Tuning a nanobody against an archaeal Lrp/AsnC regulator

A methionine on a helix, a greasy side chain in largely charged surroundings, is the most distinctive residue of this binding site. It belongs to the target, an Lrp/AsnC family transcriptional regulator from a Candidatus Bathyarchaeota archaeon, and the binder is a nanobody. All structures and outcomes here are computed predictions, with no laboratory measurement behind them.

Target sequence: MPILDEVDAKIINILKKDSRTPFTEIASTLGVSDSTIHVRLKKLKDDGILRGYTLDINEELMGKKIHGLAMINVNLGHLDEVVSALMRKESVIRIYETHGANDLIALINARDLDELREVLIEIRKTENIASTALTTILKIWK

Starting nanobody: QVQLVESGGGLVQVGGSLRLSCVVSGSVSDIKLVGWYRQAPGKRREMVADILSSGKTFYAGSVKGRFTISRDNAKKTSYLQMNNVKPEDTGVYYCRLVSYNSYWGQGTQVTVSS

Predicted structure:
Amino acid sequence: MPILDEVDAKIINILKKDSRTPFTEIASTLGVSDSTIHVRLKKLKDDGILRGYTLDINEELMGKKIHGLAMINVNLGHLDEVVSALMRKESVIRIYETHGANDLIALINARDLDELREVLIEIRKTENIASTALTTILKIWK
Amino acid sequence: QVQLVESGGGLVQVGGSLRLSCVVSGSVSDIKLVGWYRQAPGKRREMVADILSSGKTFYAGSVKGRFTISRDNAKKTSYLQMNNVKPEDTGVYYCRLVSYNSYWGQGTQVTVSS
């Protein structure tokens, strides 16, 4: 388990607000050297805490207007097989293994409801899926 | 910063063997799946083999029994051992790594000749 101290946590918090914050500004804010920031960021990356940087993109303006959650139950003993198959599907952008009523929940992005339906049909064709249920996400508040 | 670099492609005779390697550079943790895909000219990219973090492997029917996927976590490398190759195995082979994000290599050409 990686060990974080207060300096690491403060660096993360600054970058969560604006990941383009210059290292010199971070160092000044925290009262540490620029080299400390470089060393700490390398540690955060090497430990796997800082996975990388990405863009927060308005998917609706990119033409992917519809989001869905597929609640999936799998045949006993076949979870890894189903997970592998779902990971191959480009429209499946997240896969969660859950405890409770479902074995997996898959987050799907689609251009429209017709595409969403086609993705669900493809998921249902996957061997060892016992059941699926689709919930359409109406709005993402946060 | 995360890059996948394939190597080991080239010309191989029908029935021969070839070993592809994919080296991961950069910091990546919590690897869920490493896979190999291929694309023949004029065709869509298709899955060849996957290895999950559990060690379980899955193969396309067309390569099962002939190809073997493996990985060496210490070297951050995955391998595709291609045995008894056929002309239909010709194509560009891509490695894929799935962690929190999905990453692809640039590909290595495999050409099977008689």

Residues are numbered sequentially along each chain, without an antibody numbering scheme. In the starting model that methionine, Met87, lies against the binder's Lys32 and Leu33, and its backbone accepts a hydrogen bond from the binder's Arg96. Of the nanobody's three binding loops, CDR2 faces the target's Asp80, Ser84 and Arg88, CDR1 reaches Lys45 and Asp46, and CDR3 extends to Arg51 and Arg94. A script picks the substitutions, and each mutant is built from and compared with the best design so far, called the reference.

Mutant 1. Histidine in place of Lys56, in CDR2, leaves the prediction about level. The lysine rests against the target's Asp80, and the histidine keeps that contact while adding a hydrogen bond. The new bond may simply offset the loss of a full positive charge near the acid. The starting design remains the reference.

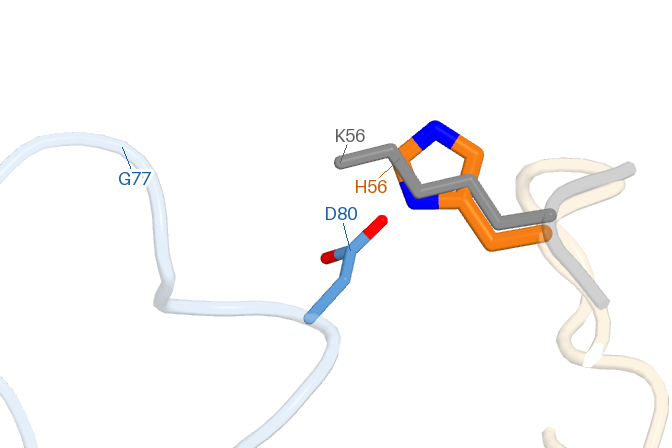
Histidine in place of Lys56, with the old side chain in gray, the new one in orange and the target's Gly77 and Asp80 in blue. These views use one predicted model apiece and draw its polar contacts as dashes; a bond that most other predictions lack is treated as absent in the text.

Mutant 2. With valine in place of Arg96, in CDR3, the nanobody is predicted to bind more weakly. Arginine donates a hydrogen bond to the backbone of the target's Met87, which a short hydrocarbon side chain cannot do. That loss is a plausible cause, though the mutant cannot be placed reliably on the target. Arg96 stays.

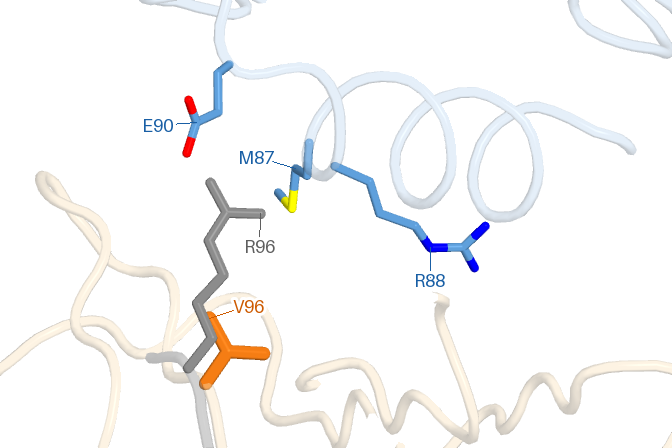
Valine in place of Arg96, near the target's Met87, Arg88 and Glu90.

Mutant 3. Arginine in place of Ser54, in CDR2, comes out ahead in the prediction. Where serine offers a hydrogen bond to the target's Asp80, the longer, positively charged arginine forms salt bridges with Asp80 and Glu97. Matching this acidic patch appears to outweigh a loss elsewhere, as the binder's Ser27 no longer sits snugly against the target's Lys45. This mutant becomes the reference.

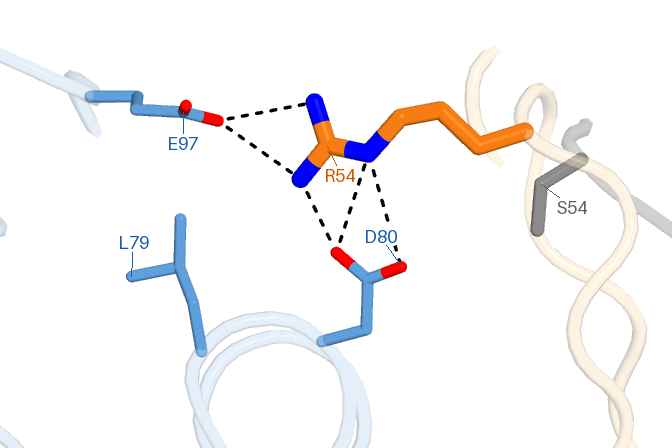
Arginine in place of Ser54, with the target's Leu79, Asp80 and Glu97.

Mutant 4. Histidine in place of Ser27, in CDR1, makes little difference to predicted binding. The serine by now only grazes the target's Lys45 and Asp46, whereas the larger ring settles against Lys45 and Gly48. Closer packing on this patch seems to be worth little, and the substitution is not kept.

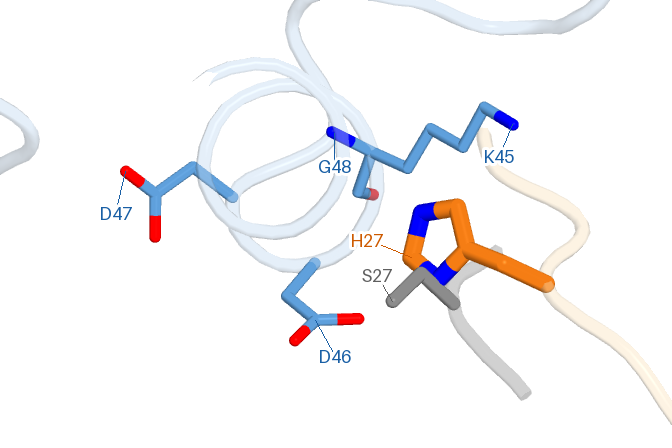
Histidine in place of Ser27, beside the target's stretch from Lys45 to Gly48.

Mutant 5. Proline in place of Arg54 in CDR2, together with proline in place of Tyr100 in CDR3, comes out behind in the prediction. In the reference, the arginine pairs with the target's Asp80 and Glu97 and the tyrosine leans on its Arg51. Proline supplies neither a charge nor an aromatic face, and it restricts the backbone. No dependable model of the complex emerges, and either substitution could be responsible.

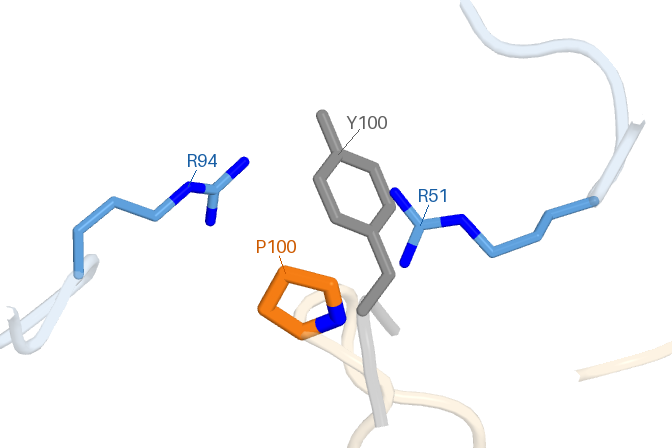
Proline in place of Tyr100, with the target's Arg51 and Arg94.

Mutant 6. Alanine in place of Ser27 and arginine in place of Lys32, both in CDR1, give a nanobody predicted to bind more tightly. The contacts do not explain why. Alanine, like serine, only skims the target's Lys45 and Asp46. Position 32 trades contact with the target's Met87 for a spot near the similarly charged Arg51, and the binder's Leu52 loses touch with the target's Ser84. Both substitutions join Arg54 in the new reference, and neither can be credited alone.

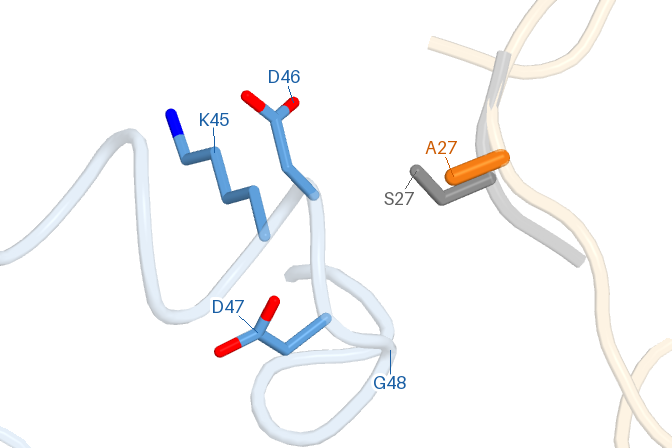
Alanine in place of Ser27, alongside the target's Lys45, Asp46, Asp47 and Gly48.

Mutant 7. Predicted binding is much weaker with histidine in place of Arg54 and leucine in place of Val98, in CDR3. Histidine is shorter than arginine and mostly neutral, so it is probably a poor partner for the target's Asp80 and Glu97. Valine sits against the target's Met87, where a larger leucine might crowd the fit. The mutant has no trustworthy bound structure, and the two effects cannot be separated.

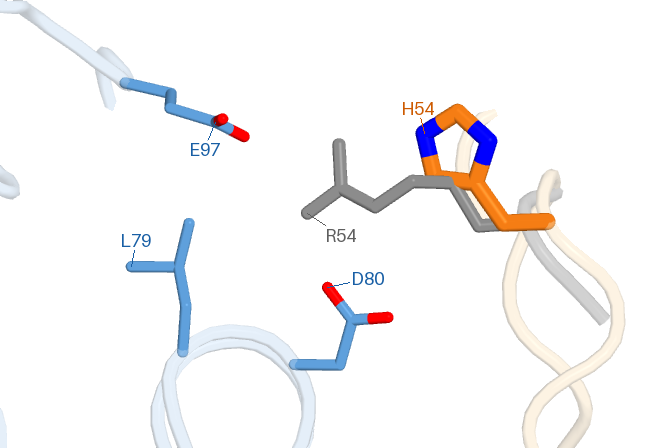
Histidine in place of Arg54, laid onto the reference's pose by the target's Leu79, Asp80 and Glu97.

Mutant 8. Leucine in place of Phe58, in CDR2, falls far behind in the prediction. The phenylalanine ring lies across the target's Asp80, Glu81 and Ser84, and with leucine the nanobody's position becomes uncertain. Both side chains are hydrophobic, which suggests that the ring's broad, flat shape matters and greasiness alone is not enough.

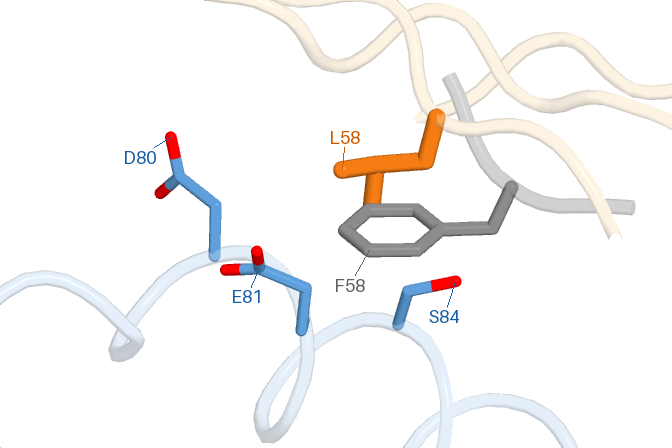
Leucine in place of Phe58, with the target's Asp80, Glu81 and Ser84.

Mutant 9. A CDR2 with asparagine in place of Asp50 and lysine in place of Arg54 leaves the design far behind in the prediction. The aspartate hydrogen-bonds to the target's Ser84 and forms a salt bridge with Arg88, and asparagine keeps its shape but drops the charge. Lysine does the opposite, keeping a charge for the target's Asp80 and Glu97 but changing the shape. Either could account for the lack of a convincing modelled complex.

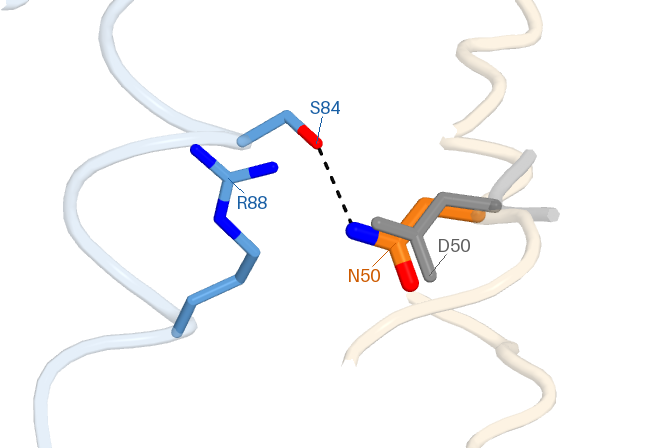
Asparagine in place of Asp50, next to the target's Ser84 and Arg88.

Mutant 10. With methionine in place of Arg54 as its only substitution, the nanobody is predicted to bind far more weakly. Methionine is long and flexible but uncharged, so it cannot form salt bridges with the target's Asp80 and Glu97, and no clear binding arrangement is found. Reach alone appears insufficient here.

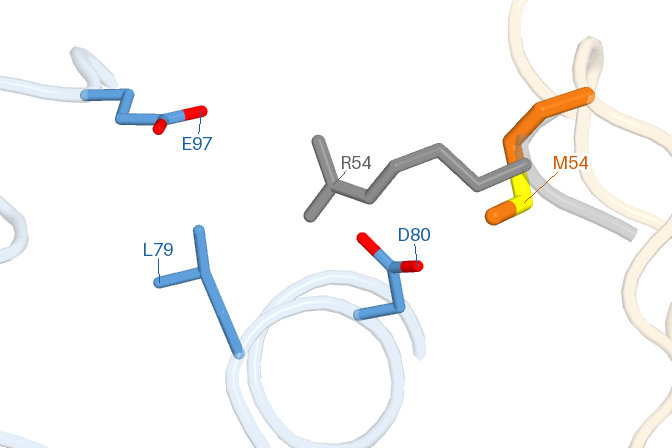
Methionine in place of Arg54, near the target's Leu79, Asp80 and Glu97.

Mutant 11. Combining proline in place of Asp50 with threonine in place of Val98 sharply weakens predicted binding. Proline removes the carboxylate that engages the target's Ser84 and Arg88. Threonine is close to valine in size but brings a hydroxyl to a hydrophobic contact with the target's Met87. Both are plausible costs, though without a reliable pose or a test of each alone their shares are unknown.

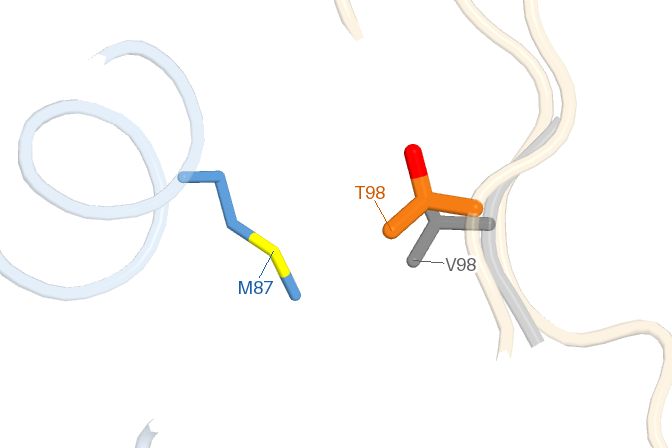
Threonine in place of Val98, overlaid on the reference's pose beside the target's Met87.

Mutant 12. Leucine in place of Asp50, on its own, comes out far behind in the prediction. Leucine branches much as aspartate does, yet its side chain can neither hydrogen-bond to the target's Ser84 nor balance the charge of Arg88, and the model finds no secure placement. This isolates position 50 as sensitive, probably because it needs an acid facing that arginine.

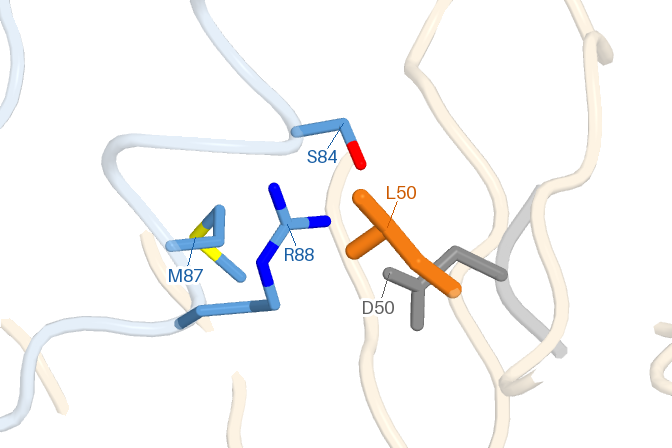
Leucine in place of Asp50, with the target's Ser84, Met87 and Arg88.

Mutant 13. The nanobody carrying alanine in place of Tyr100 is predicted to bind more weakly. In the current reference, this CDR3 tyrosine lies against the target's Arg51 and Arg94, hydrogen-bonding to the latter through both backbone and side chain. Alanine keeps no lasting contact with the target. Aromatic rings pair well with the flat ends of arginines, and a methyl group is presumably too small to stand in.

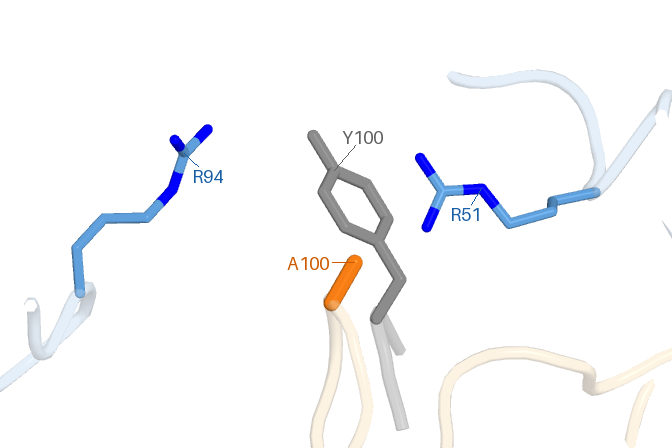
Alanine in place of Tyr100, near the target's Arg51 and Arg94.

Mutant 14. Leucine in place of Arg96 ends up behind the reference in the prediction. The hydrogen bond to the backbone of the target's Met87 disappears, and leucine makes no consistent contact in return. Together with the valine of mutant 2, this suggests that the position needs a long hydrogen-bond donor, even with a hydrophobic methionine nearby.

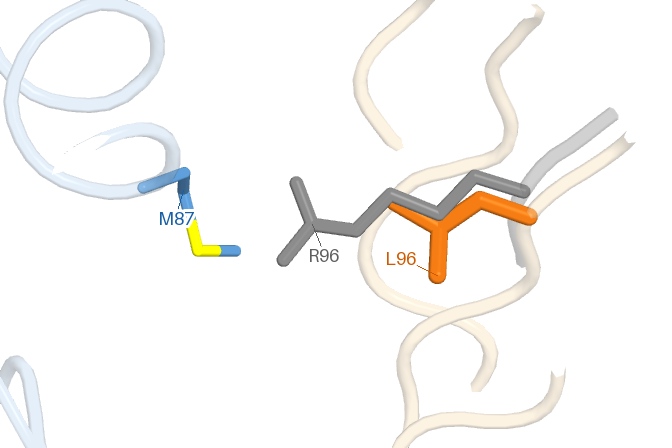
Leucine in place of Arg96, shown with the target's Met87.

Mutant 15. Lysine in place of Arg54, this time alone, is predicted to make binding much weaker. The positive charge survives, yet the mutant has no well-defined position on the target. Arginine spreads its charge and hydrogen-bond donors over a broad guanidinium group, which may let it engage the target's Asp80 and Glu97 in a way that lysine's compact tip cannot.

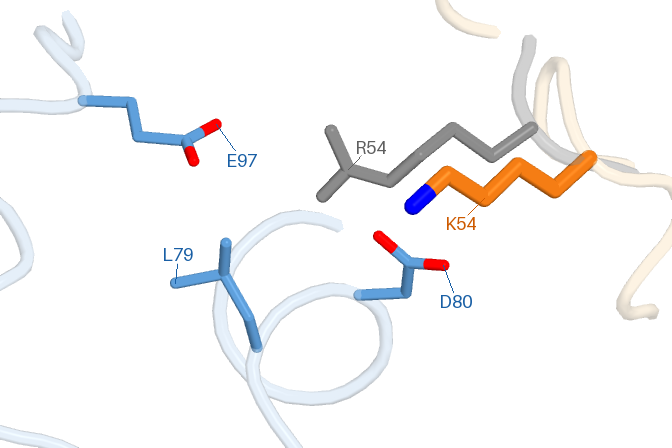
Lysine in place of Arg54, beside the target's Leu79, Asp80 and Glu97.

Mutant 16. Proline in place of Leu52, in CDR2, comes out far ahead in the prediction. Leucine touches the target's Asp80, whereas proline rests on Ser84, and the nanobody shifts on the target. The binder's Arg32 now meets Met87, and its framework Tyr37 hydrogen-bonds to the backbone of Arg88. There are apparent costs too: the binder's Asp50 loses its hydrogen bond to Ser84, its Arg54 lets go of Glu97, its Phe58 leaves Asp80, and its Arg44 nears the similarly charged Arg111. A compact, rigid proline may let the whole surface seat better, so the gain probably extends beyond its own contact. This mutant becomes the reference.

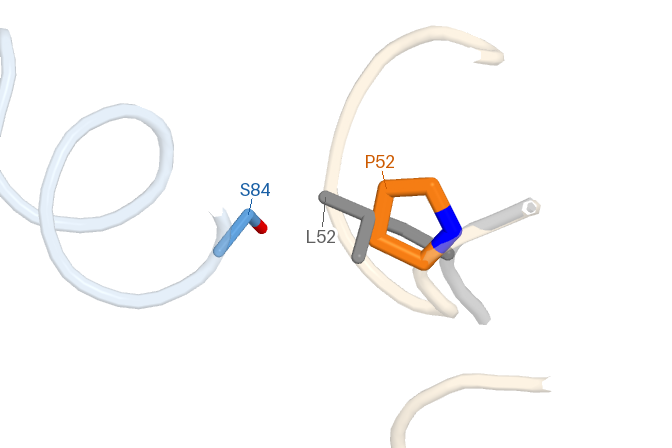
Proline in place of Leu52 by the target's Ser84, with the previous binder laid onto the new pose.

Mutant 17. With glutamate in place of Asp50, predicted binding drops steeply. In the shifted arrangement, the aspartate both presses against the target's Arg88 and forms a salt bridge with it. Glutamate has the same charge and just one more methylene group, yet it yields no credible complex. Length seems to matter here as well as charge.

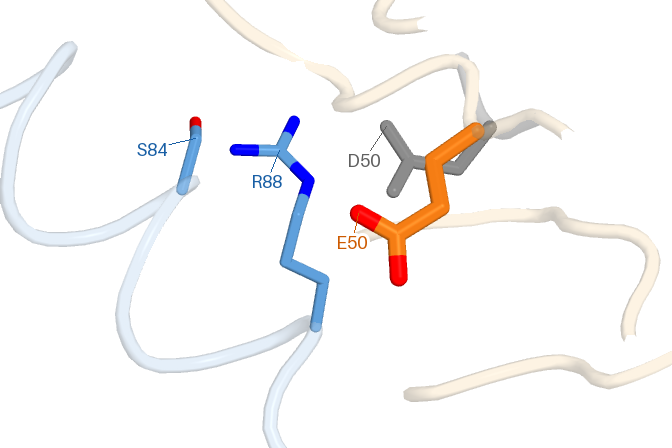
Glutamate in place of Asp50, superimposed on the reference's pose with the target's Ser84 and Arg88.

Mutant 18. Phenylalanine in place of Pro52 and tyrosine in place of Phe58 put the design far behind in the prediction. In the reference, the proline fits against the target's Ser84 and Phe58 against its Arg88. A bulky ring at 52 could undo that seating, or the added hydroxyl at 58 could lack room. The mutant's placement is too uncertain to tell, and the reference stands.

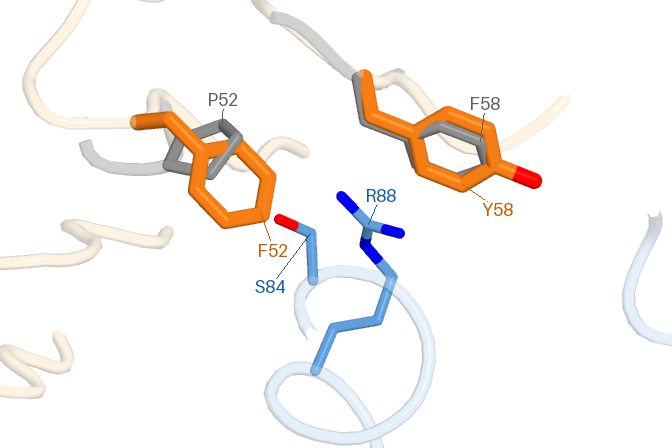
Phenylalanine in place of Pro52 and tyrosine in place of Phe58, laid onto the reference's pose near the target's Ser84 and Arg88.

The best design overall is mutant 16, which carries Ala27, Arg32, Pro52 and Arg54. It is predicted to bind far more tightly than the starting nanobody, with moderate confidence in the modelled interface.

Final nanobody: QVQLVESGGGLVQVGGSLRLSCVVSGAVSDIRLVGWYRQAPGKRREMVADIPSRGKTFYAGSVKGRFTISRDNAKKTSYLQMNNVKPEDTGVYYCRLVSYNSYWGQGTQVTVSS

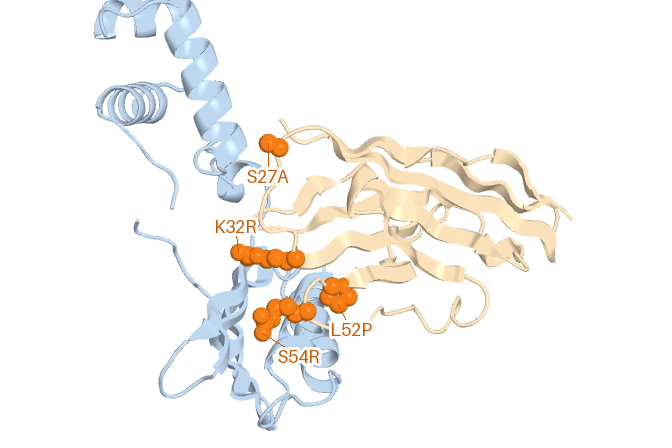
The whole final complex, with the target in pale blue, the binder in pale orange and the side chains that differ from the start as orange spheres.

The predictions favor a binder whose CDR2 closely matches the target's helical surface at Asp80, Ser84 and Arg88. That means arginine at 54 to pair with Asp80, compact proline at 52 against Ser84, and aspartate at 50 and phenylalanine at 58 to meet Arg88. The binder's Arg32 and Leu33 cover the target's Met87 while its Arg96 donates a hydrogen bond to that residue's backbone, and its aromatic Tyr100 engages the target's Arg51 and Arg94. The framework also takes part, though no mutant tests it: Tyr37 reaches the target's Arg88, Arg44 its Glu118, and Arg45 and Trp104 its Glu90.

The predictions argue against aliphatic side chains at binder positions 50, 54, 58 and 96, and against trimming the ring from 100. They also discourage swaps that merely conserve charge, such as glutamate at 50 or lysine at 54. At those positions, this target appears to want the opposite charge delivered by a side chain of a particular length and shape.